Notes on a minibinder for a bacterial acyl-CoA thioesterase

The target was the Tol-pal system-associated acyl-CoA thioesterase from Acetobacteraceae, or possibly one domain of it. Enzymes of this class cut the thioester bond that joins an acyl chain to coenzyme A. The structures and outcomes below were all computed: a structure prediction model scored each interface, and no assay was run.

Target sequence: MKHSYELRVYYQDTDAGGIVYHANYLAFAERARTEALRERGTPHAQMVAEYGVMFVVRRVNLHYQRPARLEDVIRVETVFHEVGGASVTLLQHFWRDSDALAVLELGLGCIRVSDGRAARIPADWARKLRA

The binder was a 76-residue minibinder.

Starting binder sequence: MSREERFIRIFLKFLDAVQEKLSKENGKDGGEFSISMEFDPENGKVKLSLEVPKDQYDEETLKEIVKAMVEAIKAN

Predicted structure:
Amino acid sequence: MKHSYELRVYYQDTDAGGIVYHANYLAFAERARTEALRERGTPHAQMVAEYGVMFVVRRVNLHYQRPARLEDVIRVETVFHEVGGASVTLLQHFWRDSDALAVLELGLGCIRVSDGRAARIPADWARKLRA
Amino acid sequence: MSREERFIRIFLKFLDAVQEKLSKENGKDGGEFSISMEFDPENGKVKLSLEVPKDQYDEETLKEIVKAMVEAIKAN
Repeated sequence: MKHSYELRVYYQDTDAGGIVYHANYLAFAERARTEALRERGTPHAQMVAEYGVMFVVRRVNLHYQRPARLEDVIRVETVFHEVGGASVTLLQHFWRDSDALAVLELGLGCIRVSDGRAARIPADWARKLRA
Repeated sequence: MSREERFIRIFLKFLDAVQEKLSKENGKDGGEFSISMEFDPENGKVKLSLEVPKDQYDEETLKEIVKAMVEAIKAN
């Protein structure tokens, strides 16, 4: 299942050269990821509250291809690529119309909040993330 | 500050360094690159990779980017 999130580039998102700060792609991705988790019925805050486990970032890759500029509309497409017992790999593609702007790959681990040790993703969360 | 928060902060500093060097080199519109970072807490290792198209960036630009990435690690 692919989740879509759309945003418009504002002046504050761009540097002096008129392009979106590279670091802002992570912020755009985080918002898109939050909405994707909500759409799957797996909001992160609920997982933490109910099970005492949380996702943490273990790996990040940004493949940057083309700039975005003021007034561009960016579509972020989020896919839960692999869901393991204690890990998740997500892919997030950034588009302007049919132009590929960037791809973010995120590797998440799952840990117990109380001690930071590796923990399994709760079974009903994993099922929903795989669906 | 947790290790996970520091991990993402360092990665953002790498992206800022790439942006700054591209601006200084007179307006490459953010040429193509891949940058990745991976944290292995069991072994206390961090892996960092930078991939760029051959000949897209001159040697001096690449040296400046690597230098800035090292400084981001030392500062955090």

The site on the target combined a helix, a strand and nearby loops. The helix offered H22, A23 and L26, a mostly greasy patch. The strand ran from V56 to Y64, with positive charge at R58 and R59, and the loops added D15, I19, V20, Y21 and Q65. The binder met this surface with its first helix and first strand. F7, F11, L12 and L15 on the helix supplied greasy side chains, while F33, I35, M37 and F39 paired with the target strand through backbone H-bonds. Each design below was compared with the parent, meaning the best design so far, and replaced it only by ranking higher.

The first design carried F39W, near the end of the binder's strand. F39 shared backbone H-bonds with the target's R58. The design ranked level with the parent, which stayed in place. W39 kept the same backbone pairing, and that probably explains why the larger aromatic ring changed so little.

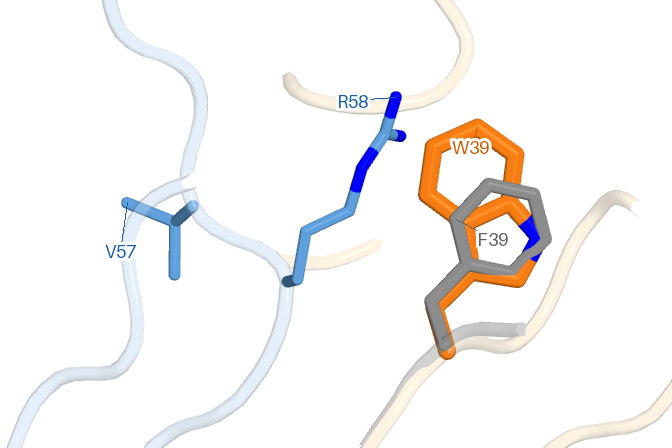
F39W, with the old side chain in gray, the new one in orange and the target's V57 and R58 in blue. Throughout, dashed lines are the polar contacts of just the one model drawn; the text counts only contacts that most of the models share.

The next design was E4M/F33L. On the helix, E4 touched V56 and formed a salt bridge with R58; on the strand, F33 lay against H22 and Y64 and paired with the backbone of Y64. The design ranked lower than the parent. M4 touched V56 and V57 but, being uncharged, lost the salt bridge, while L33 kept Y64 and let go of H22. Either loss could have contributed, and the pair can't be separated.

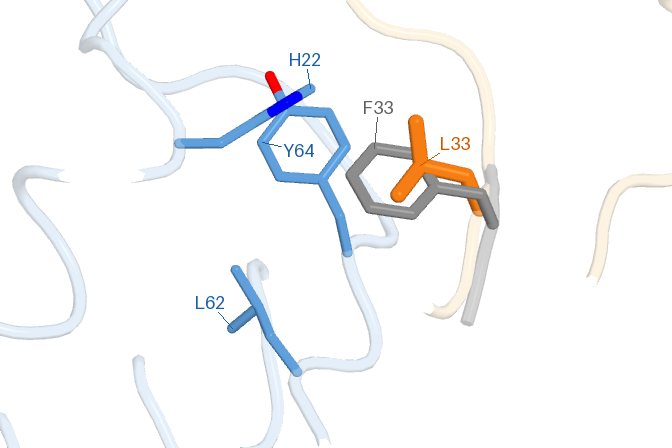
F33L beside the target's H22, L62 and Y64.

L15S/S34N followed. L15 sat on the helix against H22, A23 and L62, and S34 on the strand made an H-bond to H63. Predicted affinity fell. S15 made an H-bond to H22, and N34 bonded to N61 while resting on H63, but nearby Q19 lost its H-bonds to D15 and to the backbone of H22. A small polar side chain probably filled the greasy patch poorly, though S34N may have played a part.

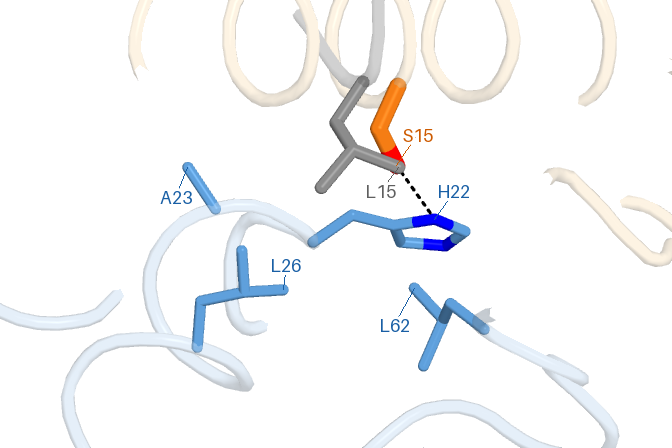
L15S beside the target's H22, A23, L26 and L62.

D29E came next, in a binder loop where D29 formed a salt bridge with the target's R69. The design held level with the parent. E29 kept the salt bridge and also touched P67. The two acids carry the same charge, which likely accounts for the unchanged rank.

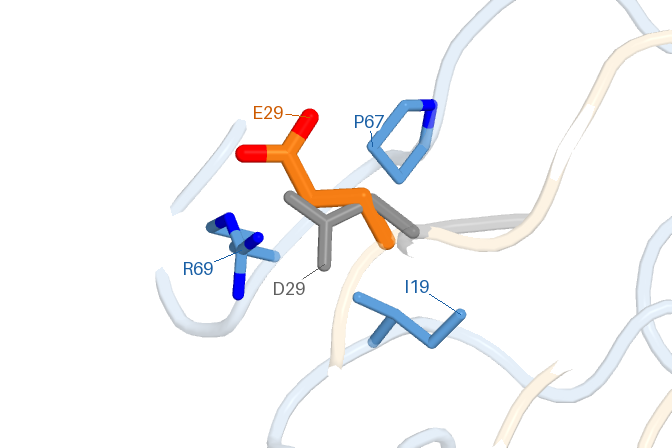
D29E beside the target's I19, P67 and R69.

M37G changed the middle of the strand, where M37 met the target through backbone H-bonds with V60. This design ranked higher and became the parent. G37 kept the backbone pairing, and neighboring I35 now also packed its side chain against L62. Removing a bulky side chain that had no listed contact of its own may have let the strands sit closer.

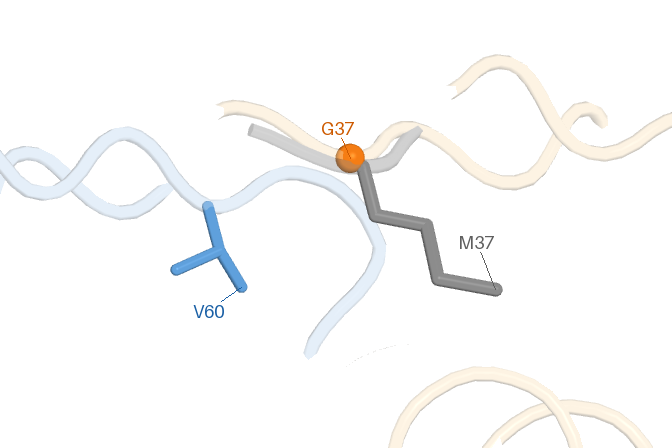
M37G beside the target's V60.

On this new parent, F33V was tried alone. F33 touched H22 and Y64 and shared backbone H-bonds with Y64. There was no real change in rank. V33 kept Y64 by backbone and side chain but was too short to hold H22. Elsewhere L15 gained L26, while D29 lost its salt bridge with R69. Gains and losses probably offset each other.

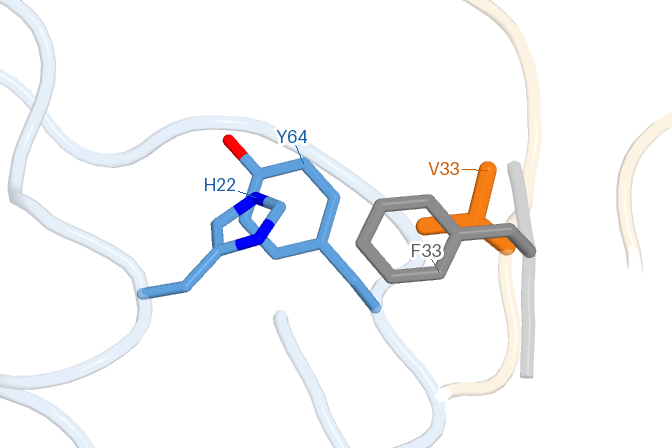
F33V beside the target's H22 and Y64.

The L15F/I35F design placed two aromatic rings at the center of the interface. L15 touched H22 and L62; I35 packed on L62 and paired with its backbone. The design was predicted to diminish binding severely. F15 reached H22, A23 and L62, and F35 kept its backbone bonds but lost its side-chain contact with L62. Two large rings were probably too bulky for this space, although the design doesn't show which one mattered more.

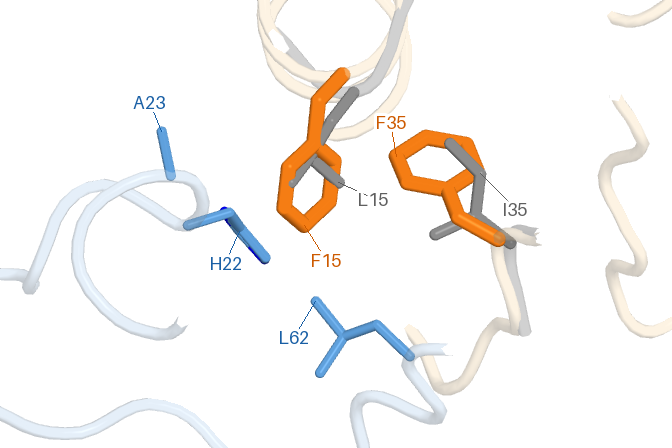
L15F and I35F beside the target's H22, A23 and L62.

E38H was next. E38, on the strand, lay against the target's R59, where opposite charges could attract. The design ranked about even with the parent. H38 made only slight contact with R58 and R59, so this spot seems not to depend heavily on the acid.

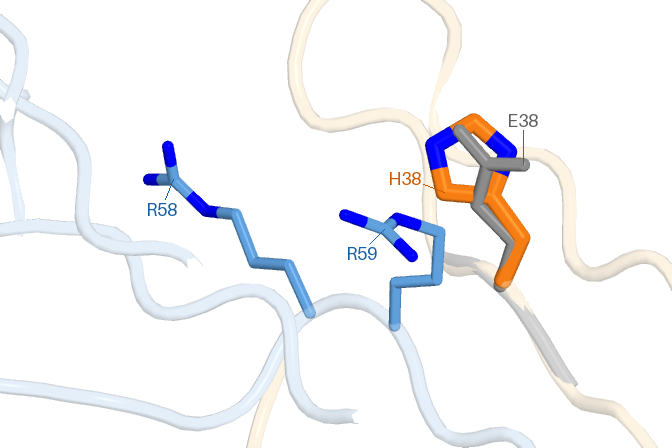
E38H beside the target's R58 and R59.

I35W/E38R altered the same stretch of strand. I35 held L62 by side chain and backbone, and E38 lay against R59. Predicted affinity fell sharply. W35 touched H22 and L62 and kept the backbone pairing, but R38 brought a positive charge near the positive R59, and both F7 and L15 lost contacts. Bulk at 35 and repulsion at 38 are both plausible causes, and they were not tested apart.

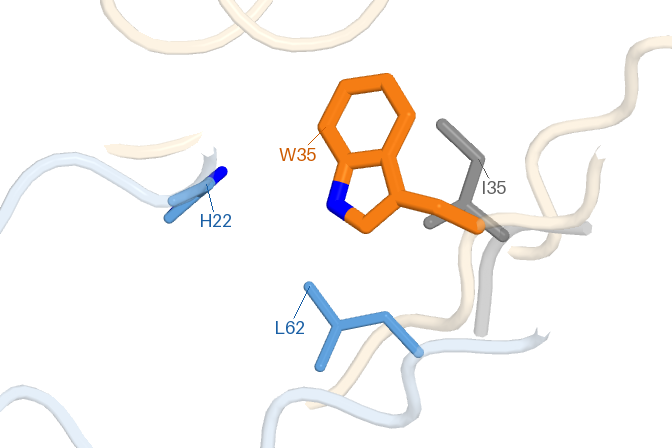
I35W beside the target's H22 and L62.

Q19H/F39L joined an edit on the helix to one on the strand. Q19 packed on H22 and made H-bonds to its side chain and backbone; F39 paired with the backbone of R58. The design was predicted to boost binding and became the parent. H19 made H-bonds to D15 and H22 and packed on I19, Y21 and H22, while L39 kept its pairing and added side-chain contact with R58. Histidine is both aromatic and polar, which may suit this mixed pocket, but the gain belongs to the pair.

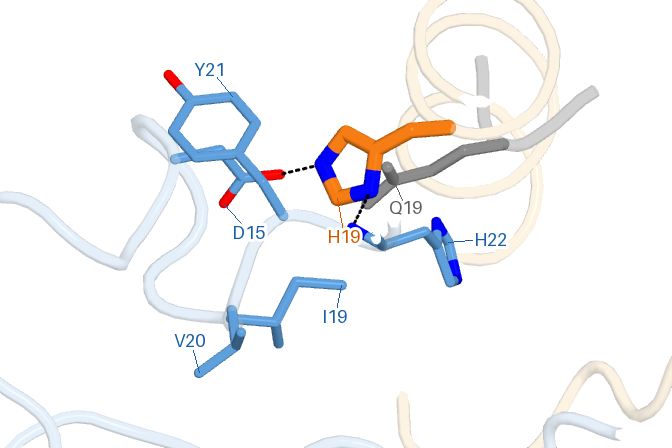
Q19H beside the target's D15, I19, V20, Y21 and H22.

Four edits came together in H19Q/D29E/F33K/I35V. H19 held the contacts just described, D29 formed a salt bridge with R69, F33 touched H22 and Y64, and I35 packed on L62. The design ranked lower than the parent. Q19 still bonded to D15 but lost I19; E29 kept R69; K33 bonded to H22 and stayed on Y64; V35 kept its backbone pairing and shifted its side chain to Y64. Trading a greasy ring for a charge at 33 may have cost something, but no single edit can be blamed.

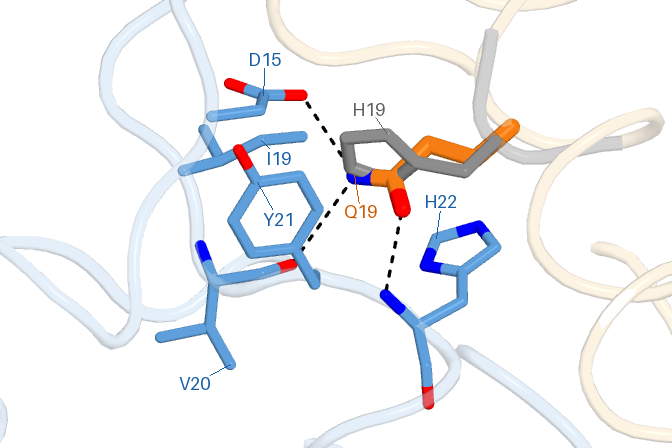
H19Q beside the target's D15, I19, V20, Y21 and H22.

L12G/L15F/F33I/E38P was another fourfold design. L12 touched L26; L15 touched H22, A23, L26 and L62; F33 touched H22 and Y64; E38 lay against R59. Predicted affinity collapsed, and the model no longer settled on a docked arrangement, so there were no new contacts to read. Glycine tends to loosen helices and proline to disrupt strands, which may have contributed, but the four edits can't be untangled.

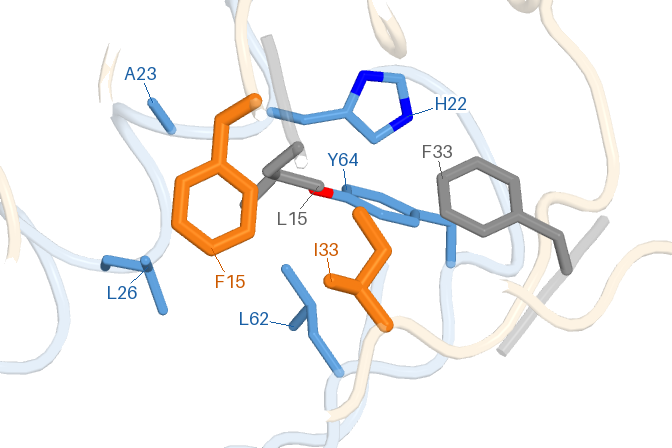
L15F and F33I beside the target's H22, A23, L26, L62 and Y64.

I8L/I35L swapped two isoleucines for leucines. I8, on the helix, touched V57, and I35 held L62. The design ranked on a par with the parent. L8 left V57 for a faint contact with L26, and L35 kept its backbone bonds without the side-chain packing. The new side chains were equally greasy and similar in size, which is probably why the shifts cost little.

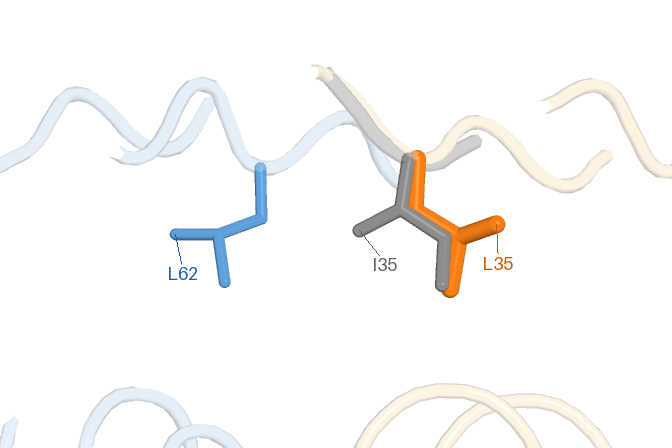
I35L beside the target's L62.

F33D/I35E put two acids on the strand. F33 touched H22 and Y64, and I35 packed on L62, both also pairing through their backbones. The design ranked far lower, and the predicted docking fell apart, leaving no reliable contacts. Negative charges were probably a poor replacement for greasy side chains here, though the two edits were not separated.

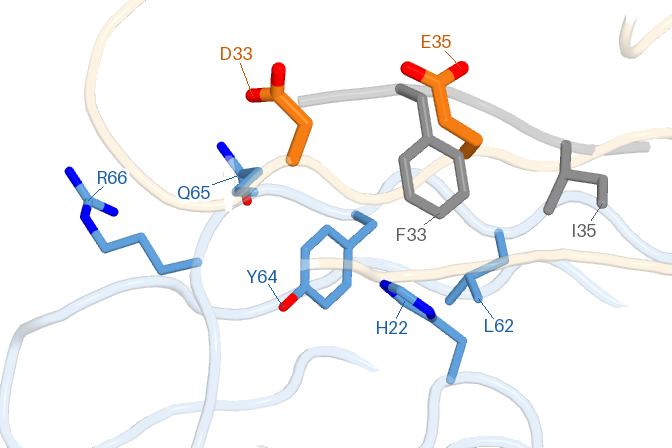
F33D and I35E, with the variant laid onto the earlier design's pose, near the target's H22, L62, Y64, Q65 and R66.

E32S/F33V/S34T/A68L changed three neighbors and one distant residue. E32 made an H-bond to H63 and touched Q65, F33 touched H22 and Y64, S34 bonded to H63, and A68, on the second helix, had no steady target contact. Predicted affinity rose, and this design became the parent. S32 kept Q65, V33 kept its backbone pairing with Y64, T34 kept H63, and L68 still touched nothing on the target. F7 gained R59. These contacts don't explain the improvement, which belongs to the group.

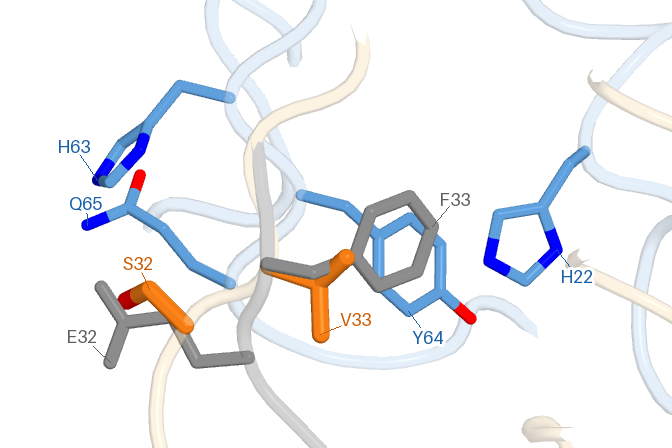
F33V and E32S beside the target's H22, H63, Y64 and Q65.

Y57K fell in a loop away from the interface, where Y57 had no steady target contact. The design ranked lower. K57 touched nothing either, and the one listed loss was H19's packing on I19. The contacts give little explanation; the edit may have acted through the binder's own fold.

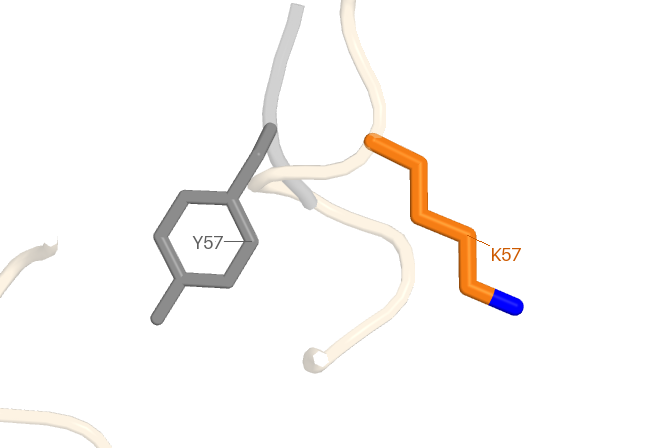
Y57K, with the old binder laid onto the new pose and no target residue close enough to be drawn.

I8M/V46I paired a helix edit with one on the second strand. I8 touched V57, and V46 had no steady target contact. The rank stayed essentially the same. M8 kept V57, I46 remained out of contact, and F7 lost R59. Greasy side chains had replaced greasy ones, which fits the flat result.

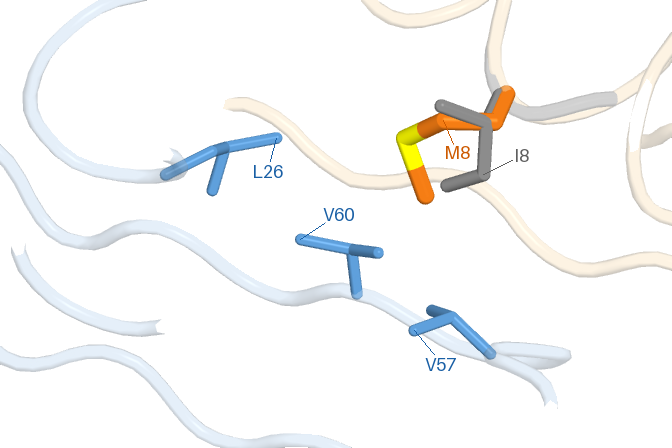
I8M beside the target's L26, V57 and V60.

In S23V/I35V, S23 near the end of the first helix grazed D15, while I35 packed on L62. The design matched the parent. V23 packed on I19, and V35 kept its backbone bonds but lost its side-chain hold on L62. One greasy contact gained may have balanced one lost.

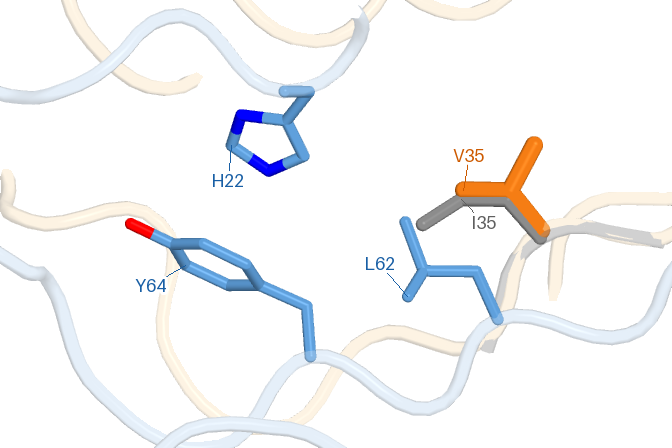
I35V beside the target's H22, L62 and Y64.

I8M returned in I8M/L50V. I8 again touched V57, and L50, on the second strand, had no steady target contact. Predicted affinity was unchanged. M8 kept V57 and V50 stayed clear of the target, while F7 lost R59 and I35 lost its packing on L62. Those losses evidently weighed little, for reasons the contacts don't show.

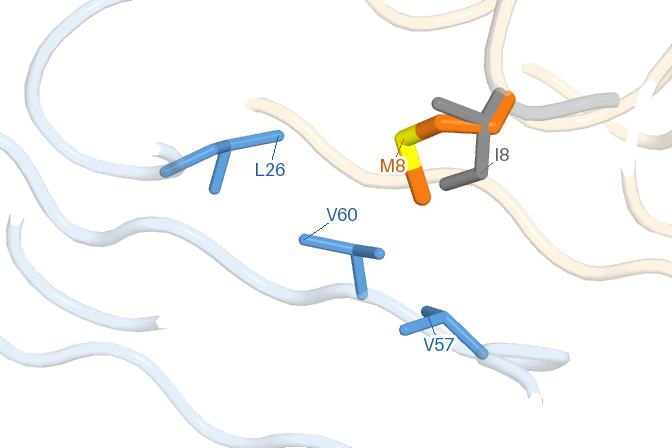
I8M beside the target's L26, V57 and V60.

The best design overall was therefore the E32S/F33V/S34T/A68L design, which also carried M37G, Q19H and F39L. It ranked far higher than the starting binder, with a confidently predicted interface.

Final binder sequence: MSREERFIRIFLKFLDAVHEKLSKENGKDGGSVTISGELDPENGKVKLSLEVPKDQYDEETLKEIVKLMVEAIKAN

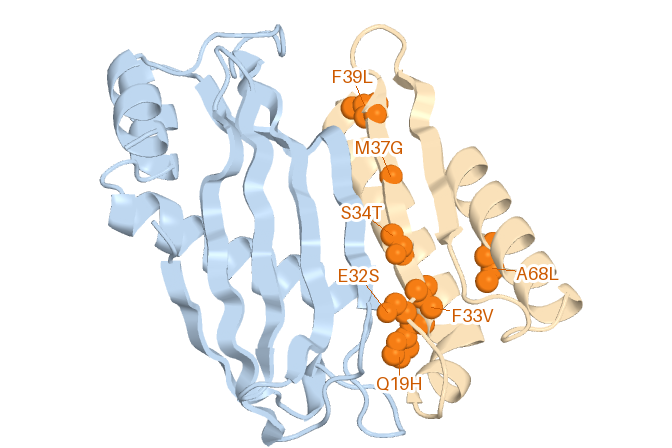
The whole final complex, with the target in pale blue, the binder in pale orange and the side chains that differ from the start as orange spheres.

For this target, the predictions favor a greasy helix beside a strand that pairs cleanly with V56 to Y64. On the helix, F7, F11, L12 and L15 cover V57, V60, A23 and L26. Position 15 seems to want leucine: serine and phenylalanine both came with losses, always alongside other edits. Position 8 accepts several greasy side chains. Histidine at 19 suits the polar and aromatic corner around D15, Y21 and H22, though its gain was shared with F39L. E4 offers R58 an opposite charge.

On the strand, backbone pairing at 33, 35, 37 and 39 carries much of the contact. Glycine at 37 has the clearest support, since it was tested alone. Position 33 tolerates valine, while charged residues there appeared only in designs that fell. Position 35 favors a mid-sized greasy side chain; large rings and an acid coincided with heavy losses, each time in company. Position 38 can be glutamate or histidine, but a positive charge facing R59 looks unwise. Finally, residues away from the interface still deserve care, as Y57K showed.